# Side-chain swaps in a nanobody against GrlR

The target was GrlR, a negative regulator of type III secretion.

Target sequence: MNGIYHVDFASPLGSGSGTVYLENGIMRGGDAVIAYHGTYALTGDTVRAEVSLIKHGAGFSVLGDATNFSLLGKVSGNKVKGTGTVPGIPLQAQISLRKVGEL

Starting nanobody, numbered sequentially: QVKLQESGGGLVQPGGSLRLSCASSVPVSSLIEIGWYRQAPGKQRELVAGIEKYGVKNYADSVKGRFTISRDDAKNTVFLQMNSLTTEDTAVYYCNAEAIVLREIRDYWGQGTQVTVSS

Folding the sequences together gives this model.
């Protein structure tokens, strides 16, 4: 899964895009508003990630004021599609990753 | 809603070429990705090739070097040039678009076009 990915995401609060770097179980990236940092694990074609969110820019977050979320996704070729959830909040984000480069 | 219309399928001999087209009802540059899947009888649908909104292309290993995906943003159309066809390429080819619509990521599918590679 190592690589550079473009991410698109959407929730009832809005949509956006960013960049994600996956390397050896470590996830890093960001968009104009939020920086992402976390870990991921792949079992078969299922990926799970635990992600911390750090607001660094002015603007709107599709996860509101959340500082973390959990991702569950499926890998198919160079793509990952999945959902992100925030503990204790009935808010979900749809997430689509596509590999755009190697590290 | 995104509507997709494929064309260009048909019967071709091994070693031959075909060019598939997919017309989109919306600008292709507004889509997360647009591309081609195929499904042979009794098999699962598989990705063949895709092109994302910033122009990065993806290919299945089985078609690399033989197939080329491209797009014409002015015509809202994506193309799949298929060269050096073999009987293993026989399938229904579906255009697929992934897009954000009304705060959801959604997949849209064309109706498919048959490609048959046979002597």
């Amino acid at each position: 899964m190592n690589g550079i990915y473009h991410v698109d995401f959407a929730s009832p609060l809005g949509s956006g895009s960013g960049t994600v770097y996956l390397e050896n179980g470590i996830m890093r990236g960001g968009d104009a508003v939020i920086a992402y940092h976390g870990t991921y694990a792949l079992t078969g074609d299922t990926v799970r990630a635990e992600v911390s969110l750090i607001k660094h820019g002015a603007g709107f977050s599709v996860l509101g004021d959340a500082t973390n979320f959990s991702l569950l996704g499926k890998v198919s070729g160079n793509k990952v599609k999945g959902t992100g959830t925030v503990p204790g909040i009935p808010l979900q984000a749809q997430i689509s990753l596509r590999k755009v480069g190697e590290l | 809603q995104v509507k997709l219309q494929e064309s260009g399928g048909g019967l071709v001999q091994p070693g031959g070429s075909l060019r598939l087209s997919c017309a989109s009802s919306v600008p292709v540059s507004s889509l997360i990705e647009i591309g081609w899947y195929r499904q042979a009888p009794g098999k699962q649908r598989e990705l063949v090739a895709g092109i994302e909104k910033y122009g990065v292309k993806n290919y299945a290993d089985s078609v690399k070097g033989r197939f080329t995906i491209s797009r014409d943003d002015a015509k809202n159309t994506v193309f799949l040039q298929m060269n050096s066809l073999t009987t293993e390429d026989t399938a229904v080819y579906y255009c697929n678009a992934e897009a954000i619509v009304l705060r959801e990521i959604r997949d849209y599918w064309g109706q498919g076009t048959q490609v048959t590679v046979s002597s």

All structures and binding effects described here were computed, not measured.

## Contacts across the CDR loops

Round 1 swapped the nanobody's Tyr54 to Ala and Glu104 to His. One would expect this variant to bind far more weakly than the starting design, which served as the reference. Tyr54 in CDR2 had rested against target His6, while Glu104 in CDR3 had grazed target Ala10 and Gln94. The variant could not be placed reliably, and neither swap could be blamed alone.

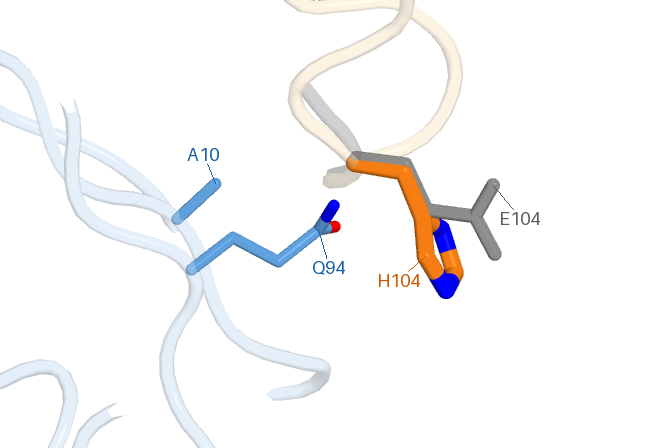
Glu104 to His near target Ala10 and Gln94, with the old side chain gray, the new one orange and target residues blue. Only one of the repeated predictions is pictured each time, with dashes for its possible hydrogen bonds; the text follows the consensus of the predictions, so the two can differ.

Round 2 swapped Tyr54 to Arg and Ile100 to Thr. As a result, predicted affinity fell sharply. The pair removed the ring beside target His6 and made CDR3's contact with target Ser15 more polar. Lost nonpolar packing may explain why no convincing complex emerged.

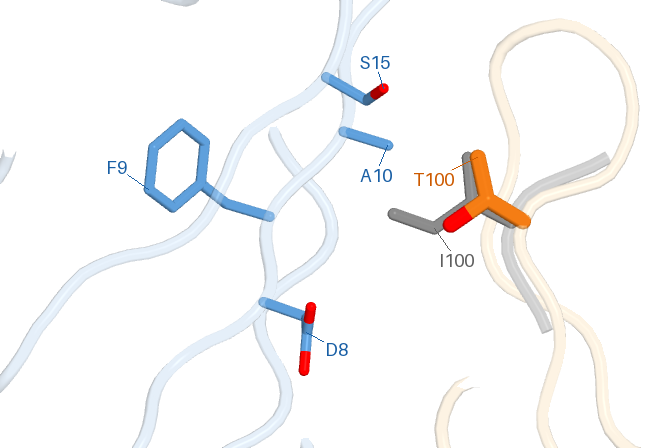
Ile100 to Thr, with target Asp8, Phe9, Ala10 and Ser15.

For round 3, Glu33 to Arg with Asp107 to Glu, we expected much weaker binding than the reference's. Glu33 in CDR1 had formed a salt bridge with target Lys79, and Asp107 in CDR3 another with target Lys81. Reversing one charge and lengthening the other side chain plausibly disrupted this pairing, though the variant's placement was uncertain.

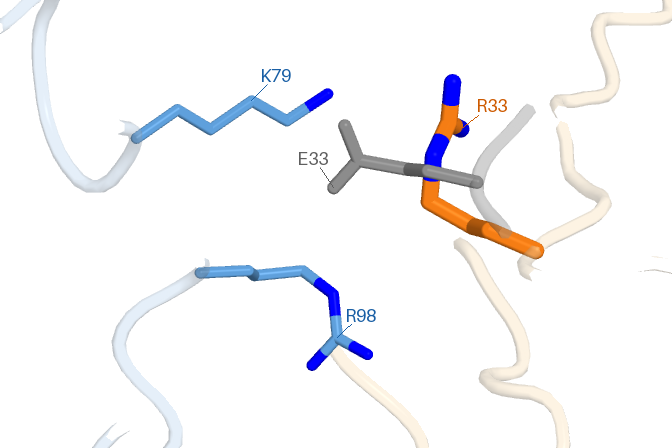
Glu33 to Arg beside target Lys79 and Arg98.

In round 4, the modelled effect of Ile32 to Val and Val56 to Ala on binding was strongly negative. Ile32 in CDR1 had lain against target Asp8 and Arg98, and Val56 in CDR2 against target Val100. No dependable arrangement was found, perhaps because the shorter side chains could not reach those partners.

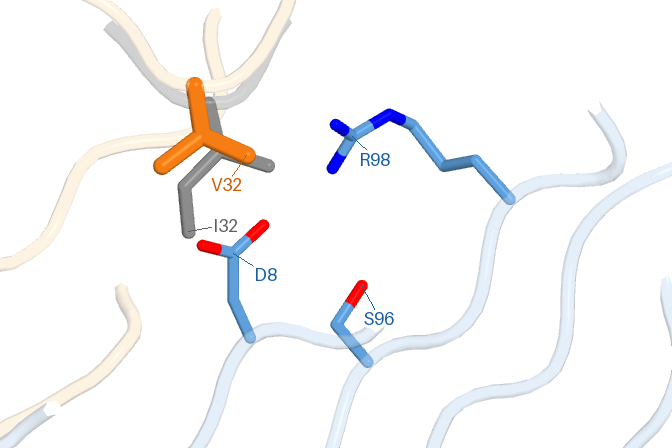
Ile32 to Val, with target Asp8, Ser96 and Arg98.

Round 5 swapped Glu33 to Leu and Asp107 to Thr, and the variant was expected to bind far more weakly than the reference. Its position on GrlR was unresolved. Neutral side chains could not form the salt bridges to target Lys79 and Lys81, suggesting that losing these acids was costly even without a charge reversal.

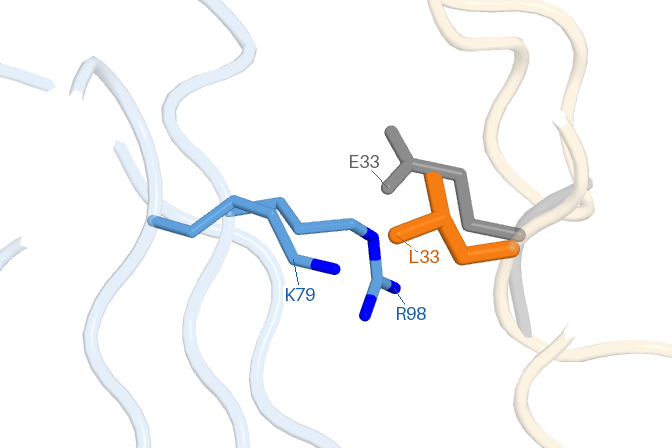
Glu33 to Leu, overlaid on the earlier pose near target Lys79 and Arg98.

## Target His6 and the CDR3 loop

Round 6 swapped Tyr54 to Phe. Predicted affinity rose as a result, and this design became the reference. Phenylalanine sat against target His6 as tyrosine had. Only the hydroxyl was removed, so the ring appeared sufficient, possibly sparing the cost of partly burying a polar group.

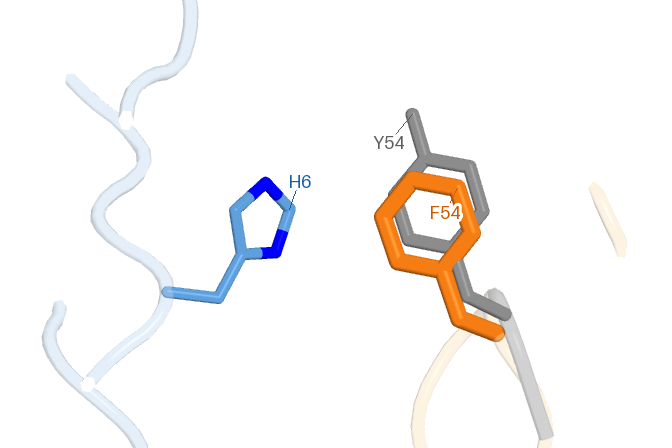
Tyr54 to Phe beside target His6.

For round 7, Glu104 to Tyr, we expected weaker binding than the reference's. Glutamate had only brushed target Ala10 and Gln94, whereas tyrosine settled against Gln94. The closer contact did not explain the loss, and Glu104 stayed.

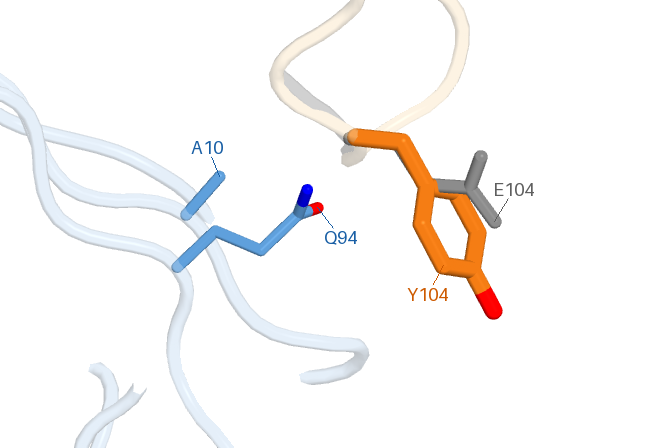
Glu104 to Tyr near target Ala10 and Gln94.

In round 8, Glu33 to Gly and Ile105 to Val had a strongly negative computed effect on binding. Glycine removed the acid paired with target Lys79. Valine shortened a CDR3 residue that had nestled against target Phe9, Gln94 and Ile95 while hydrogen-bonding to Gln94 through its backbone. No trustworthy complex was obtained, and either swap could have contributed.

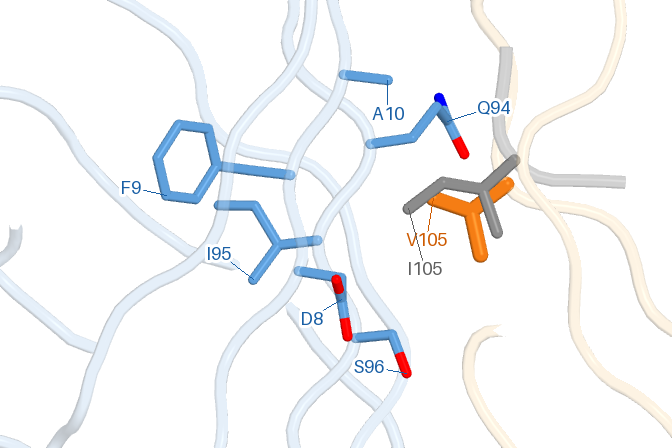
Ile105 to Val among target residues including Phe9, Gln94 and Ile95.

Round 9 swapped Ile100 to Val and Arg103 to Pro. One would expect tighter binding than the reference's, and both swaps were carried forward. The binder's Val100 still met target Ser15. Arg103 had touched target Pro12 and Gly14 and hydrogen-bonded to the Pro12 backbone; proline instead lay against Ser11 and Pro12.

Nearby, binder Leu102 gained contact with target Gly14, Glu104 with target Gln94, and Ile105 with target Asp8. Proline may have stiffened CDR3 in a better-fitting shape, but its contribution was not separated from valine's.

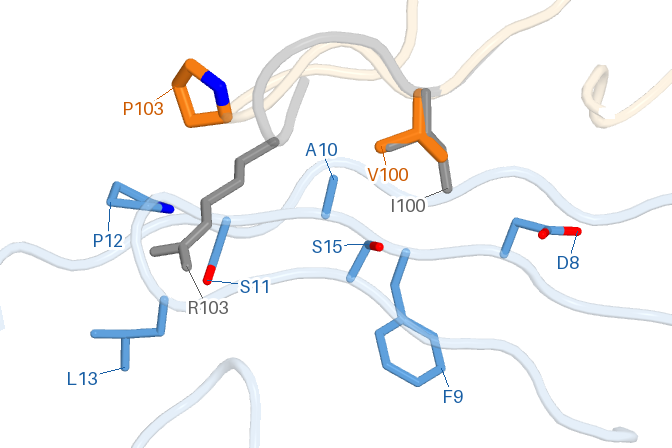
Arg103 to Pro and Ile100 to Val, with target residues including Ser11, Pro12 and Ser15.

## CDR1 and CDR2 against the target's strands

Round 10 swapped Ile32 to Tyr and Glu52 to Tyr, and predicted affinity dropped steeply. Ile32 had contacted target Asp8, and Glu52 in CDR2 had hydrogen-bonded to target His6. The bulky rings may have crowded this surface, although no reliable structure was available to show it.

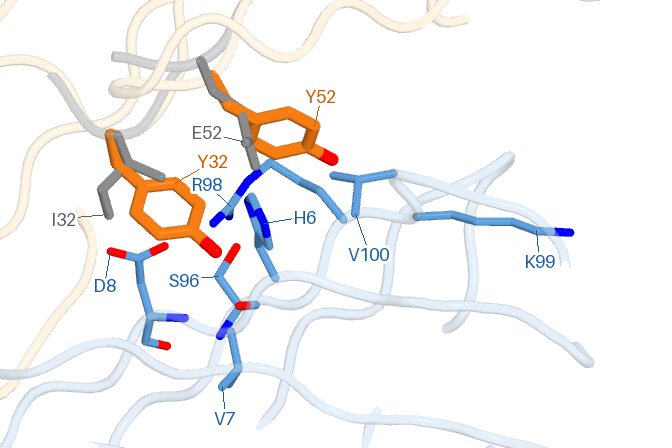
Ile32 to Tyr and Glu52 to Tyr, overlaid on the earlier pose near target His6, Asp8 and Arg98.

For round 11, Lys53 to Arg with Asn58 to Arg, we expected stronger binding, and the variant became the reference. In CDR2, position 53 kept its salt bridge to target Asp8. Asn58 had scarcely reached target Lys99, whereas Arg58 lay along target Arg98 and Val100.

That added packing may have outweighed the nearby positive charges of target Lys79 and Arg98, as well as binder Ile105's lost packing against target Gln94 and Ile95. Neither swap was tested alone.

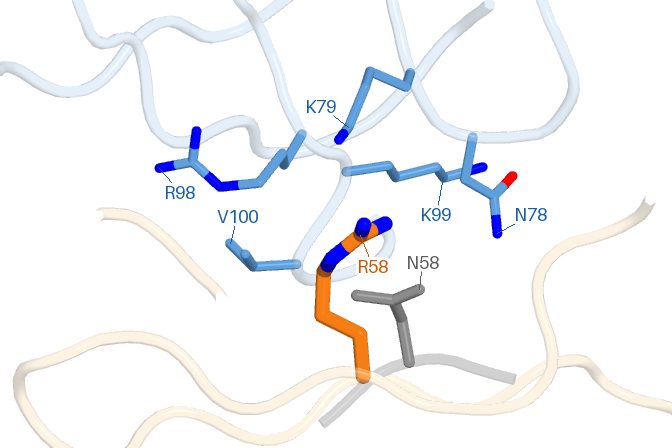
Asn58 to Arg, with target Asn78, Lys79, Arg98, Lys99 and Val100.

In round 12, the predicted effect of Glu52 to Tyr and Arg58 to Trp was strongly negative. Tyr52 touched target His6 and Arg98 and hydrogen-bonded to Asp8, but gave up glutamate's salt bridge to Arg98. Trp58 turned from target Arg98 and Val100 to Gly77 and Asn78.

Other contacts appeared, including a salt bridge from binder Glu33 to target Arg98. However, Glu98 in CDR3 lost its bridge to target Lys79, and Ile105 its backbone hydrogen bond to target Gln94. The rings seemed to shift the interface at CDR3's expense.

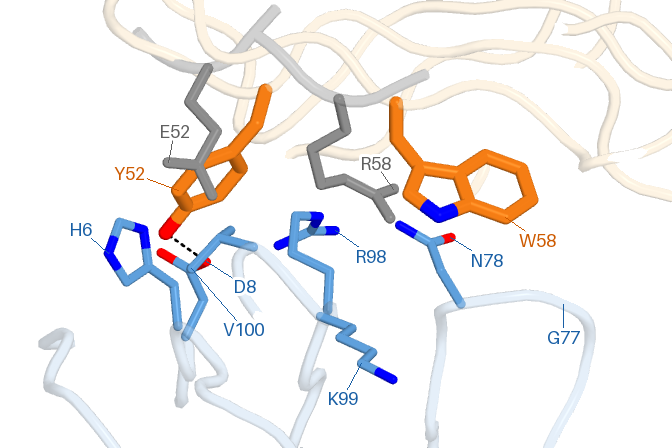
Glu52 to Tyr and Arg58 to Trp, with target residues including His6, Asp8, Asn78 and Arg98.

## The CDR3 tip and positions 32 and 58

Round 13 swapped Ile32 to Tyr and Pro103 to Ser. One would expect far weaker binding than the reference's. The variant found no well-defined placement. Tyrosine may have been too large beside target Asp8, or serine too flexible to preserve proline's fit against target Ser11 and Pro12.

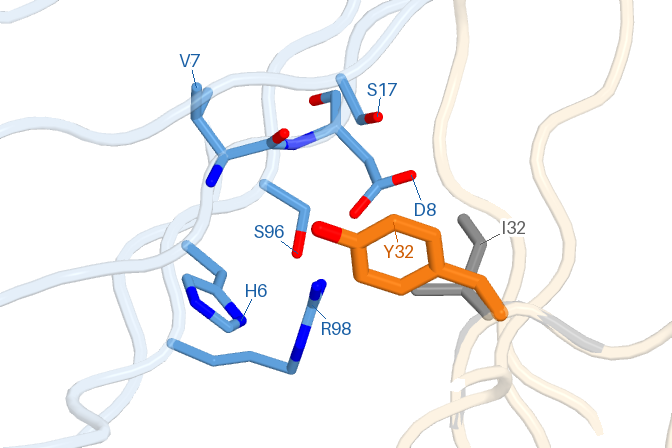
Ile32 to Tyr, superimposed on the earlier pose near target His6, Asp8 and Arg98.

Round 14 swapped Leu102 to Gln and Pro103 to Trp, and computed affinity decreased. Tryptophan still covered target Ser11 and Pro12, and Ile105 regained packing with target Gln94 and Ile95. Gln102, however, held no lasting contact where leucine had met target Gly14. Losing that nonpolar contact, or proline's rigidity, could account for the decline.

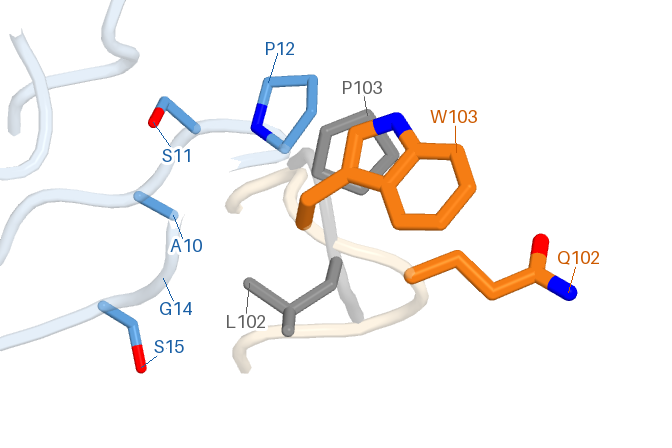
Pro103 to Trp and Leu102 to Gln near target Ser11, Pro12 and Gly14.

For round 15, Arg58 to Ser with Leu102 to Ile, we expected weaker binding than the reference's. Ile102 reached target Ser15 as well as Gly14, but Ser58 left target Arg98 and Val100 and only skimmed Asn78. Binder Glu52 also lost its salt bridge to target Arg98. The CDR2 losses may have outweighed packing gained by binder Ile32 and Ile105.

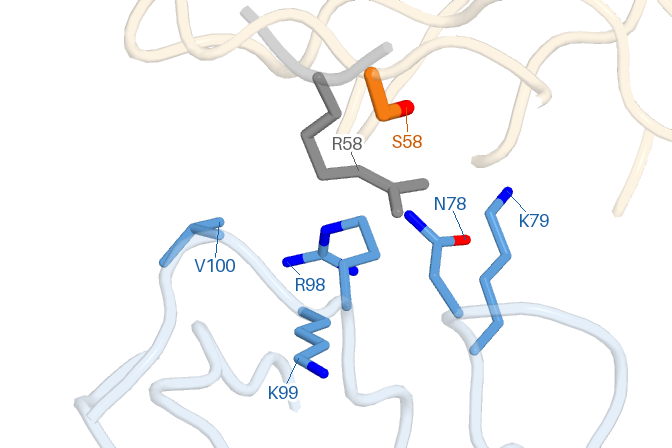
Arg58 to Ser near target Asn78, Arg98 and Val100.

## Around target Lys79, Lys81 and Arg98

In round 16, Glu98 to Asp had a strongly negative predicted effect on binding. The binder's Glu98 had formed salt bridges with target Lys79, Lys81 and Arg98 and a hydrogen bond with Ser96. Aspartate kept the charge but was one methylene shorter, and no credible complex formed. Reach therefore appeared essential here.

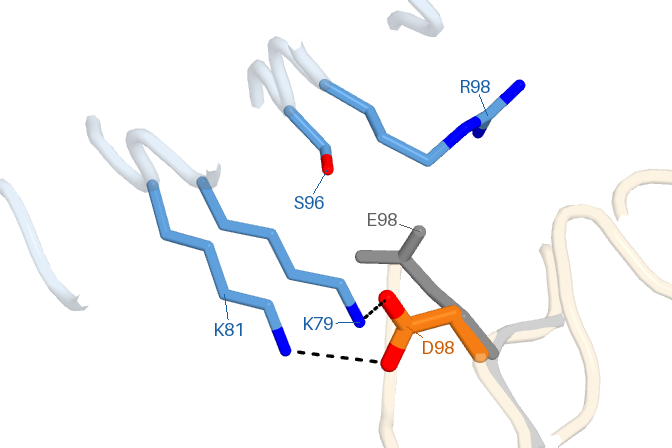
Glu98 to Asp among target Lys79, Lys81, Ser96 and Arg98.

Round 17 swapped Glu33 to Lys and Asp107 to Ile, giving a variant expected to bind much more weakly than the reference. Glu33 had leaned on target Arg98, and Asp107 had paired with target Lys81. The variant's orientation was uncertain, but replacing these acids with an amine and a hydrocarbon probably suited the basic surface poorly.

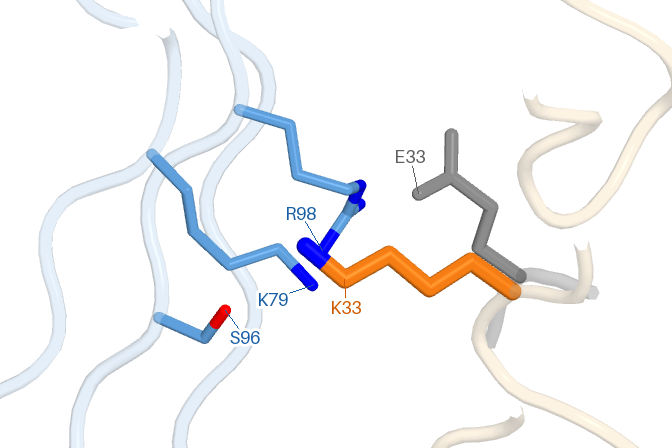
Glu33 to Lys, overlaid on the earlier pose with target Lys79, Ser96 and Arg98.

Round 18 swapped Glu52 to Ser and Asn96 to Leu, and modelled affinity fell as a result. Serine kept neither glutamate's hydrogen bond to target His6 nor its salt bridge to Arg98, and binder Arg58 slipped off target Val100. Position 96 in CDR3 remained marginal to target Lys79, making the loss of Glu52 the likelier cause.

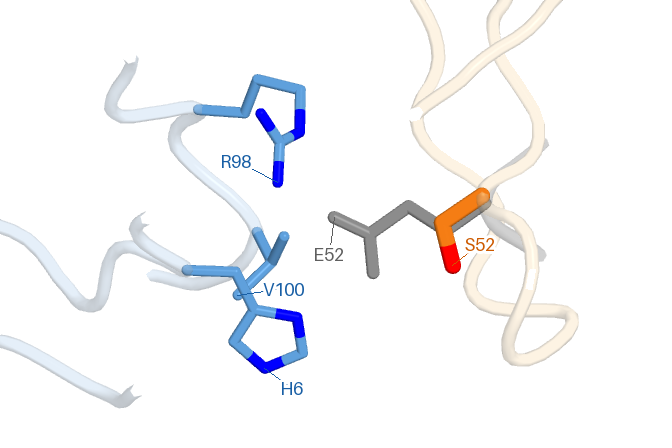
Glu52 to Ser near target His6, Arg98 and Val100.

## The whole interface

The best design came from round 11 and was predicted to bind far better than the start, with a confidently modelled interface. It carried Lys53 to Arg, Tyr54 to Phe, Asn58 to Arg, Ile100 to Val and Arg103 to Pro.

Final nanobody: QVKLQESGGGLVQPGGSLRLSCASSVPVSSLIEIGWYRQAPGKQRELVAGIERFGVKRYADSVKGRFTISRDDAKNTVFLQMNSLTTEDTAVYYCNAEAVVLPEIRDYWGQGTQVTVSS

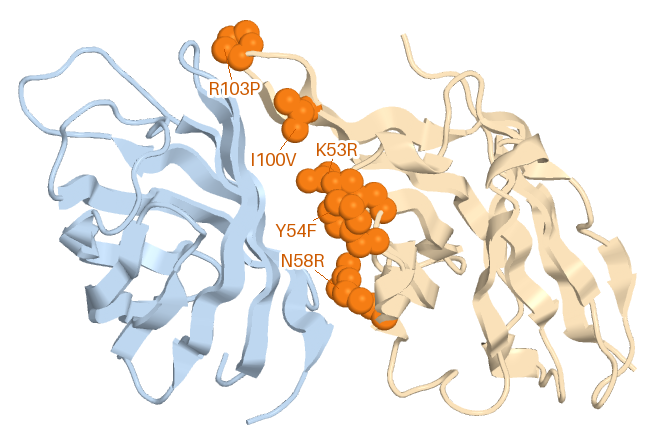
The final complex, with GrlR pale blue, the nanobody pale orange and side chains changed from the start as orange spheres.

The predictions favored acids facing GrlR's Lys79, Lys81 and Arg98. The clearest case was the binder's Glu98, where aspartate could not substitute; paired swaps also supported Glu33, Glu52 and Asp107. In CDR2, they favored phenylalanine at 54 and, jointly, arginines at 53 and 58, one pairing with target Asp8 and the other reaching target Arg98 and Val100.

Around these charges, the preferred binder kept aliphatic side chains at 32, 56 and 105, with Val100, Leu102 and Pro103 fitted along the target's Ser11 to Ser15 stretch. The predictions argued against tyrosine at 104 and, from paired swaps only, against removing the acids, trimming Ile32, Val56 or Ile105, or placing large rings at 32, 52, 58 or 103.